Antibody edits at the surface of a YdhG-like protein

A tryptophan in a surface loop marks this site on a YdhG-like domain-containing protein, with aromatic, polar and charged residues around it. The binder is an antibody Fv. All structures and outcomes here are model predictions, untested by experiment.

Target: MAQRYDTVDEYVASFPVEVQVKLQAMRATVRAAAPAAVELISYGMPTYKLHGRALVHFAGWTSYLSLYPTPAEDGTDGALERELRPYRATKATARFPLDRELPLPLVARIVEALLRQREDGLGS

Starting Fv: VH: EVQLVESGGGLVQPDGSLRLSCAVSGYTIRRYTAMNWIRQTPGKGLEWVASVLGSGYTYYNPSVKGRITISRDGSKNTFYLQMNSLRAEDTAVYYCAKGANGDGPDYFDVWGQGTLVTVSS VL: DIQLTQSPSSLSASVGDRVTITCRASKSVEIFGDKFLNWYQQKPGRAPKLLIYAGSKLQSGVPSRFSGSGSGTDFTLTISSLQPEDFATYYCQQNFFNSITFGQGTKVEIK

Here is the predicted structure of the unmutated complex.
């Protein structure tokens, strides 16, 4: 039994009700920041693909929500990196503790930075 | 210093019931932190059984769901494992363990000494 | 469920030896460098004790001769210079998403 969820709705419903509220807030924030991305489940977690490639993922855990990947530090403004750094768990991971309010404006800025870095890195 | 002390183990007949307790001192269970039961047998090694969060939310290993209930006493920092319809394969040393605080997935940073449950004919 | 297979099942080594124990997961337990693999030491008659979490992070109070490494499906616990008190059984454990499983253990005996 590898994956239990076909949709993000099913994924979110598998969590405690109070965590579902926070997952839906994260979901709404990501979708608003990347409205052209297609929402699906990949690697067992909510995933947002843009032009056939994954842009961002998020996941729920016992004590935090995670977001993958965080934007590369080069090309990111200093204000964003200062806000993001306390939440960095690895070079490409942000963790947002469930015992505090989620920093949804920061999440939006992270997604916006990922979009900009994709445009810069891919060129046209 | 965080300490966990299990009690309630012993000999029980098949289809019997037993209630294990875990007394927690030096730590107040937080809303999203888990208290856990993990059991150990020579045949199956270490096996996670059940978890309860400070919020009261519970998780169970599918192999024991329906027969085993984890709960906590909100006023006493004590949590329990109620085991019903016991089978020979439930014979094990039962540990309570604290999930790590703060910034990680569930891993178990403090363990009790264990209590032996023996299910025999 | 994610199965963890440890190698070797047992080993004998001398004080001062470098000891390496591996843990292989049936599926990757890593997302973007975030590793969900932990290591425990258990001495006879005692409860397990956490050594390493998140693949490579050393638990407080654990001697620096213990280290963890690896990624994806393959993880390693290393004891850089084996001491007499390191005689024990070592377990890996994963906590990837809604799954918690342990390896079968590796018994380390000191010659």
């Amino acid at each position: 039994m590898a994956q239990r969820y076909d949709t993000v709705d099913e994924y979110v419903a598998s969590f405690p009700v109070e965590v579902q509220v926070k997952l839906q807030a994260m979901r709404a924030t990501v979708r608003a920041a990347a409205p052209a991305a297609v929402e699906l489940i990949s690697y067992g977690m909510p995933t947002y693909k843009l032009h056939g490639r994954a842009l961002v993922h998020f996941a729920g855990w016992t004590s935090y929500l995670s977001l993958y990947p965080t934007p590369a530090e080069d090309g990111t403004d200093g204000a964003l990196e200062r806000e993001l750094r306390p939440y960095r768990a690895t070079k490409a991971t942000a963790r947002f503790p469930l015992d505090r309010e989620l920093p949804l404006p920061l999440v939006a800025r992270i997604v916006e930075a990922l979009l900009r870095q994709r445009e810069d890195g891919l060129g046209s | 210093e965080v300490q966990l002390v299990e009690s309630g183990g012993g000999l029980v007949q098949p289809d019997g019931s037993l209630r294990l307790s875990c007394a927690v001192s030096g730590y107040t269970i937080r809303r999203y932190t888990a208290m856990n039961w993990i059991r150990q047998t020579p045949g199956k090694g270490l096996e996670w059984v059940a978890s309860v969060l400070g919020s009261g939310y519970t998780y169970y290993n599918p192999s024991v769901k329906g027969r085993i209930t984890i709960s906590r006493d909100g006023s006493k920092n004590t949590f329990y494992l109620q085991m019903n319809s016991l089978r020979a394969e439930d014979t094990a040393v039962y540990y309570c363990a604290k999930g790590a605080n703060g910034d990680g997935p569930d891993y178990f940073d403090v363990w009790g000494q264990g209590t032996l449950v023996t299910v025999s004919s | 469920d994610i199965q963890l297979t440890q190698s070797p099942s047992s080993l004998s080594a001398s004080v001062g030896d470098r000891v390496t124990i591996t843990c292989r997961a049936s599926k990757s337990v890593e997302i973007f460098g975030d590793k969900f693999l932990n290591w425990y030491q258990q001495k006879p008659g005692r409860a397990p004790k956490l050594l390493i979490y998140a693949g490579s992070k050393l638990q407080s109070g654990v001697p620096s001769r213990f280290s963890g490494s690896g990624s994806g499906t393959d993880f390693t616990l290393t004891i850089s210079s084996l001491q007499p008190e390191d005689f024990a059984t070592y377990y890996c454990q994963q906590n990837f998403f809604n799954s918690i499983t342990f390896g079968q253990g590796t018994k380390v005996e000191i010659k």

Binder residues are labelled HC (heavy chain) or LC (light chain) and numbered sequentially along each chain; residues without a label belong to the target. Each mutant is built on and compared with the reference, the best design so far, initially the starting Fv.

1. Carrying LC F97L, the binder is predicted to bind better than the reference. This CDR-L3 phenylalanine lies against M45 and W61, whereas leucine meets G44 and W61. LC F96 also reaches W61, although LC I31 leaves it and HC G104 loses its backbone hydrogen bond to S63. The smaller side chain may let the loop settle around the tryptophan. The edit is kept.

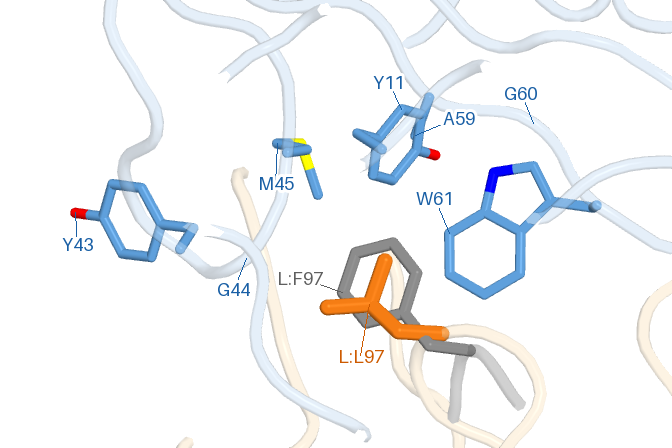
LC F97L near G44, M45 and W61, with the old side chain gray, the new one orange and target residues blue. The close-ups each come from a single predicted structure, whose polar contacts are dashed; only those that persist from model to model count as bonds in the text.

2. Once HC Y57D is in the sequence, predicted affinity is much lower. Both side chains touch P16 from CDR-H2, but aspartate brings a negative charge close to E18, and HC D106 loses its hold on T62. Repulsion and the loss of a ring against proline are likely costs. The reference stands.

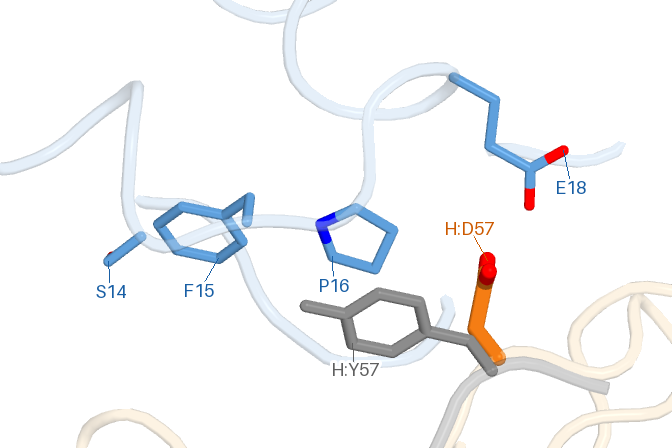
HC Y57D beside S14, F15, P16 and E18.

3. Judged against the reference, the HC D103F mutant's modelled hold is looser. The CDR-H3 aspartate only skirts S63, Y64 and R95, while phenylalanine rests against R95 and P97. That added contact may not repay the loss of a negative charge near the arginine. The aspartate stays.

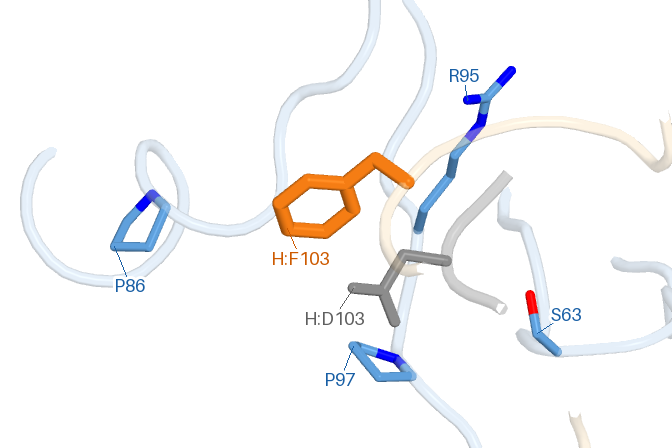
HC D103F with S63, R95 and P97.

4. With HC P105V + LC I31P, the binder is expected to bind worse. In CDR-H3, valine contacts Y64, which proline only grazed; in CDR-L1, the new proline keeps isoleucine's partners Y43, M45 and Y68. LC F96 gains M45, while HC D106 no longer nestles against T62. These shifts do not clearly explain the decline, and neither edit is kept.

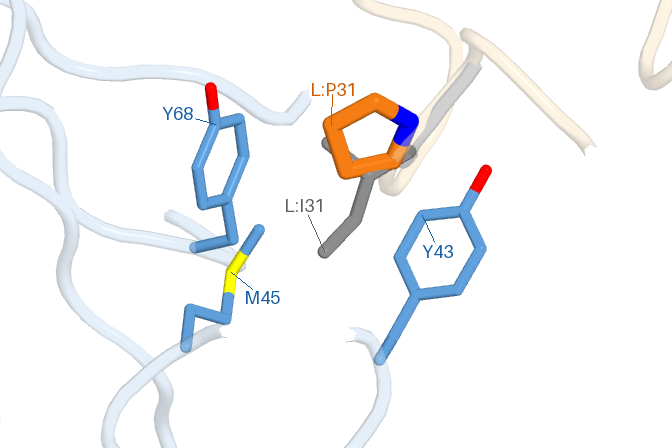
LC I31P among Y43, M45 and Y68.

5. Once HC Y32S + HC G102D are in place, computed affinity falls sharply. In the reference, the CDR-H1 tyrosine hydrogen-bonds to E18 and lies against E18, S63, L98 and D99, while the CDR-H3 glycine's backbone bonds to S63. The mutant cannot be placed reliably on the target, so its contacts are unknown. Losing the ring or crowding the glycine's position could each be responsible, and both edits are dropped.

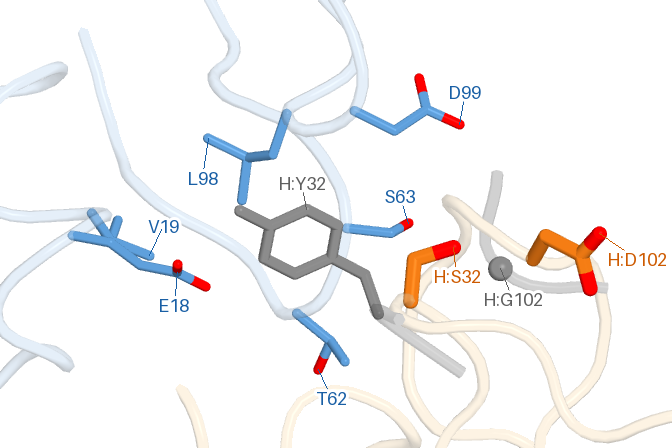
HC Y32S + HC G102D overlaid on the reference pose, near E18, S63, L98 and D99.

6. The predicted grip of HC Y57T + HC Y59F is far looser than the reference's. Threonine still touches P16, phenylalanine draws closer to it, and LC N98 gains a hydrogen bond to the T62 backbone. The contacts offer no clear cause, although this mutant and HC Y57D together suggest that the tyrosine at HC 57 matters. The pair is discarded.

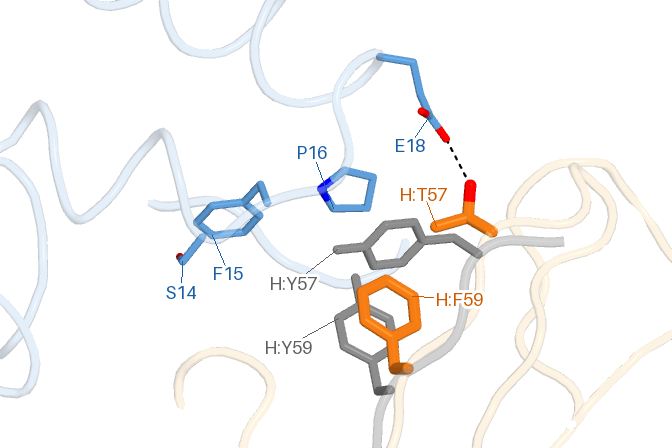
HC Y57T + HC Y59F around P16 and E18.

7. Carrying HC S55P, the binder is predicted to bind far worse. The serine makes only glancing contact with E18, and the mutant yields no trustworthy binding geometry. Proline restricts the backbone and removes an amide hydrogen, so it may distort CDR-H2. Serine remains.

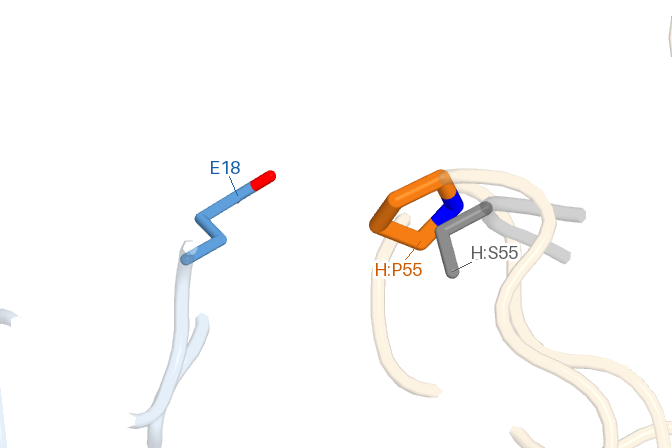
HC S55P next to E18.

8. With HC P105F + LC I31L in the sequence, expected affinity is lower. Leucine retains Y43, M45 and Y68, and phenylalanine settles against T62, where HC D106 loses its contact and hydrogen bond. LC D34 also loses its bond to Y68. New contacts form with T62, Y64 and T90, but apparently do not make up for the polar ones. The reference is unchanged.

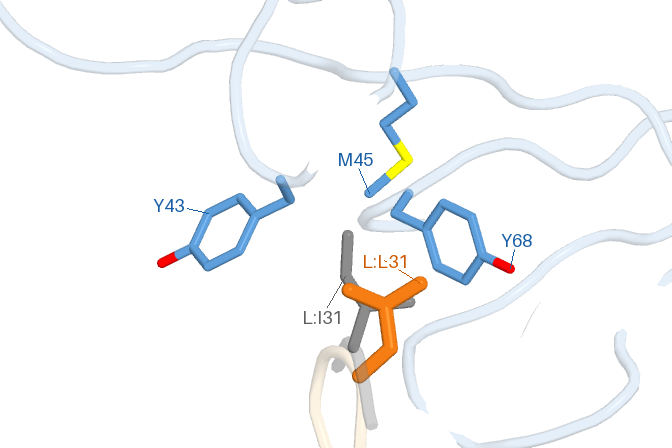
LC I31L facing Y43, M45 and Y68.

9. Measured against the reference in the model, HC G104L has a looser hold. Leucine presses against Y64 and R95, which glycine scarcely reached, and HC P105 replaces HC D106 against T62. A greasy side chain may suit this polar stretch poorly, or may shift CDR-H3. The edit is dropped.

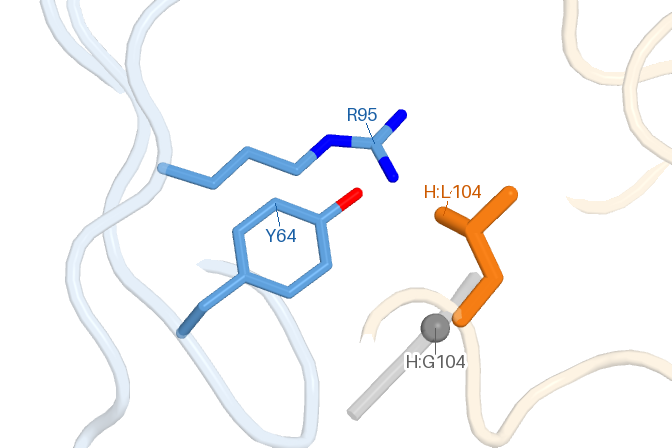
HC G104L beside Y64 and R95.

10. Carrying HC Y59R, the binder is predicted to bind better. The CDR-H2 tyrosine only brushes P16, and arginine is just as marginal near T62. Elsewhere, LC N98 gains a hydrogen bond to the G60 backbone. The benefit may be indirect, since arginine's own contacts do not account for it. This mutant becomes the reference.

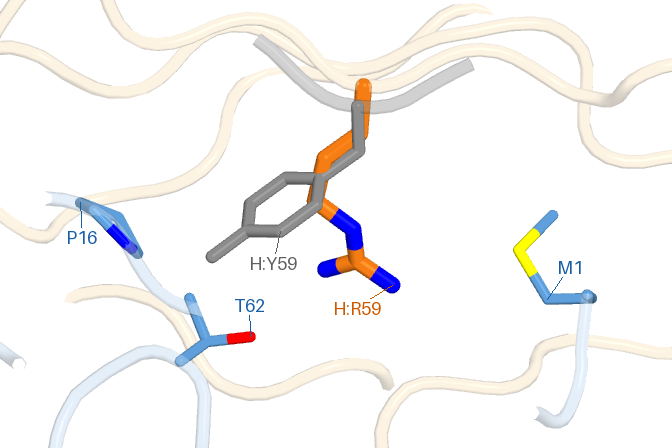
HC Y59R with M1, P16 and T62.

11. Once LC I31W + LC N98E are introduced, predicted affinity is much lower. Tryptophan adds H57 to isoleucine's contacts, and glutamate trades the G60 bond for a salt bridge with R4. Meanwhile LC D34 loses Y68 and LC L97 loses G44. The bulky ring may displace its neighbors, though the glutamate could share the blame. Neither is retained.

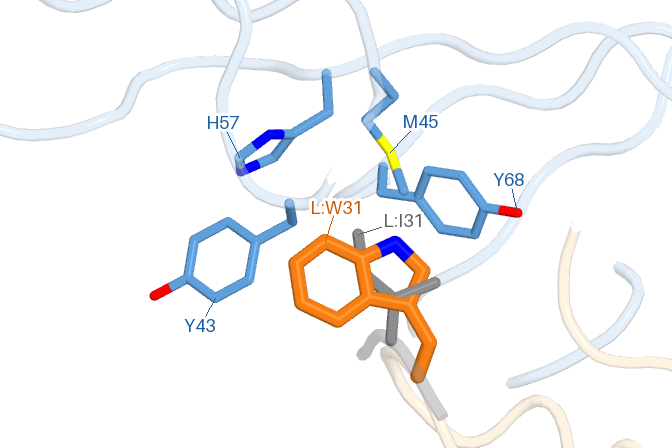
LC I31W among Y43, M45, H57 and Y68.

12. Judged against the reference, LC F32D + LC N95Y has a far looser computed hold. The CDR-L1 phenylalanine sits against H57, Y68 and P69, a patch that aspartate hardly engages. Tyrosine in CDR-L3, like the asparagine it replaces, stays at the fringe of W61. Losing the aromatic contact is the likelier cause, though it is not tested alone. Both edits are set aside.

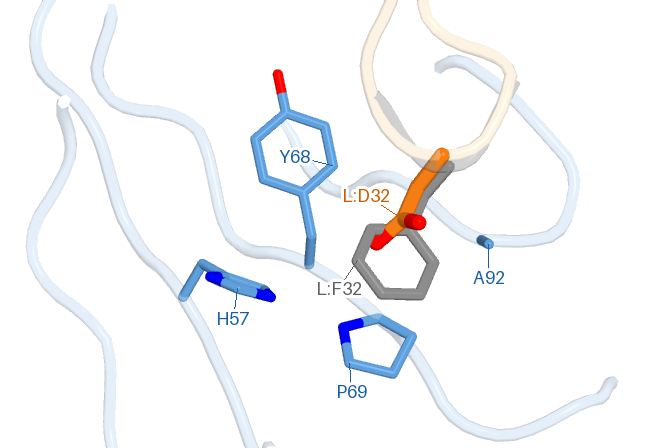
LC F32D near H57, Y68, P69 and A92.

13. With HC P105E + LC N98F, the binder is expected to bind better. Where proline had little contact, glutamate lies along T62, S63 and Y64, hydrogen-bonding to the T62 and S63 backbone and the S63 side chain. Phenylalanine exchanges asparagine's G60 bond for contact with F15, G60, W61 and T62. HC Y57 also bonds to the S14 backbone, LC L97 reaches M45 and LC F32 reaches A92. A carboxylate suits the loop's donors and a ring suits the aromatic patch, so either edit could contribute. Both carry forward.

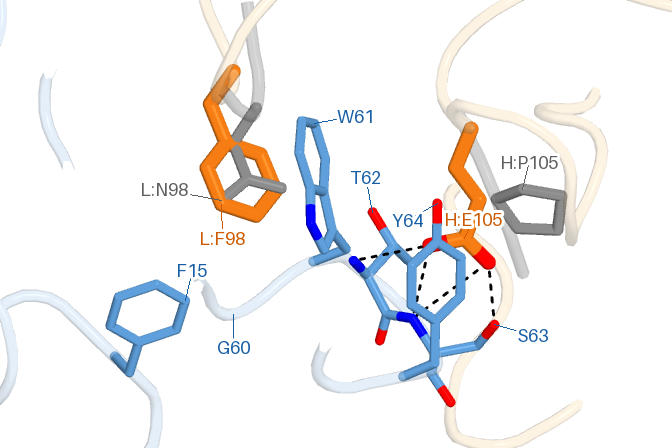
HC P105E + LC N98F along F15, G60, W61, T62, S63 and Y64.

14. Once HC Y32V is in the sequence, modelled affinity drops steeply. Valine keeps only S63, giving up E18, L98 and D99, and a new hydrogen bond from HC S55 to E18 does not compensate. This single edit suggests that the site needs tyrosine's reach, which could also explain the earlier serine mutant. Tyrosine stays.

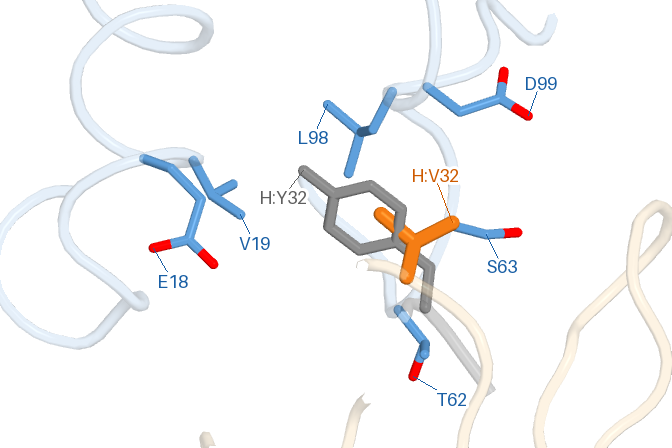
HC Y32V with E18, S63, L98 and D99.

15. Relative to the reference, the predicted hold of HC G104Q + HC E105D is firmer. Glutamine, like glycine, only skims Y64 and R95, and the shorter aspartate preserves glutamate's contacts and hydrogen bonds. LC F32 loses A92. The contacts do not explain the gain or show which edit supplies it. Both enter the reference.

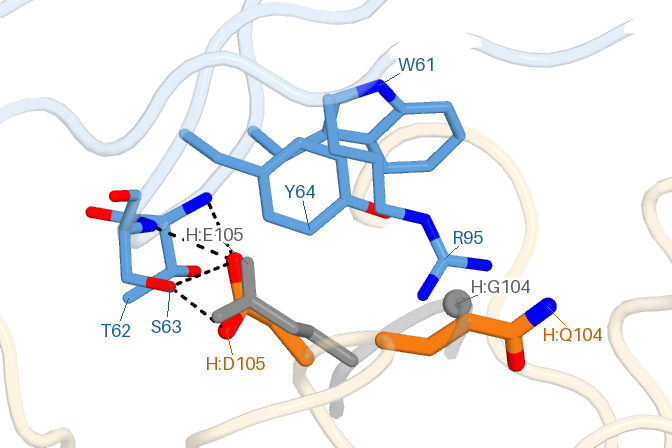
HC G104Q + HC E105D near T62, S63, Y64 and R95.

16. Carrying HC R31Y + HC D106R, the binder is predicted to bind worse. In CDR-H1, tyrosine replaces a salt bridge to E18 with a hydrogen bond and close contact. In CDR-H3, arginine gives up the T62 bond and brings positive charge near R95, while HC D105 loses S63. Poorer charge matching at either position may be responsible. The reference stands.

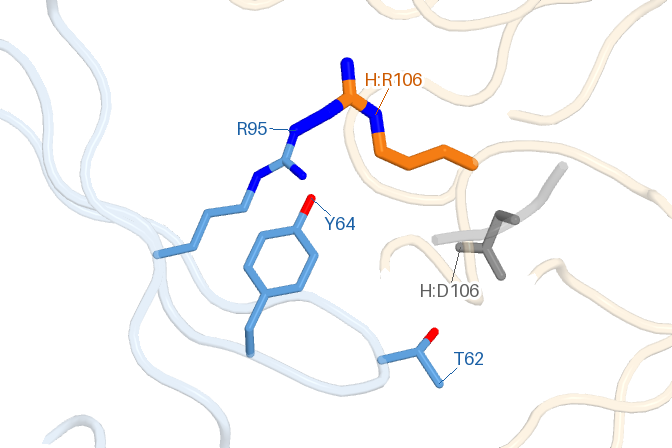
HC D106R beside T62, Y64 and R95.

The best design is mutant 15, which differs from the start by HC Y59R + HC G104Q + HC P105D + LC F97L + LC N98F. It is predicted to bind far better than the starting Fv, with a confidently modelled interface.

Final Fv: VH: EVQLVESGGGLVQPDGSLRLSCAVSGYTIRRYTAMNWIRQTPGKGLEWVASVLGSGYTRYNPSVKGRITISRDGSKNTFYLQMNSLRAEDTAVYYCAKGANGDQDDYFDVWGQGTLVTVSS VL: DIQLTQSPSSLSASVGDRVTITCRASKSVEIFGDKFLNWYQQKPGRAPKLLIYAGSKLQSGVPSRFSGSGSGTDFTLTISSLQPEDFATYYCQQNFLFSITFGQGTKVEIK

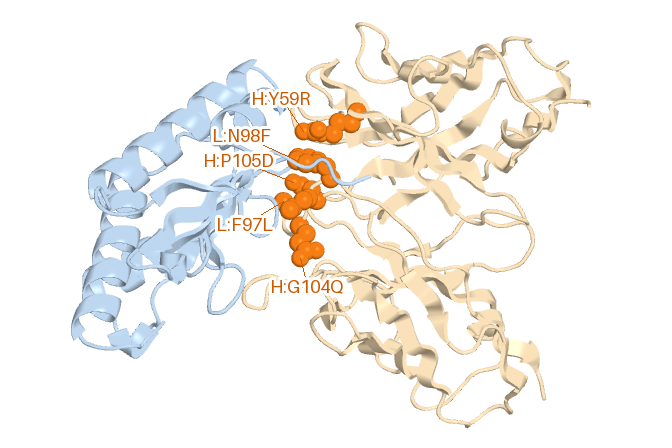
The whole final complex, with the target pale blue, the binder pale orange and side chains that differ from the start as orange spheres.

For this target, the predictions favor hydrophobic light-chain contacts: LC L97 and LC F98 around W61, supported by LC F36 and LC F96, with LC I31 and LC F32 near Y68. They favor acidic residues along T62, S63 and R95, with HC D105 and HC D106 hydrogen-bonding to the loop and HC D103 and LC D34 pairing with the arginine. HC Y32 spans S63, L98 and D99, HC Y57 covers P16, and HC R31 pairs with E18.

The predictions discourage shrinking those tyrosines, putting proline at HC 55, adding hydrophobic bulk at HC 103 to 105, and placing negative charge near E18 or positive charge near R95. Preferences drawn only from paired edits, including those at HC 31, 105 and 106 and LC 31, 32 and 98, remain less certain.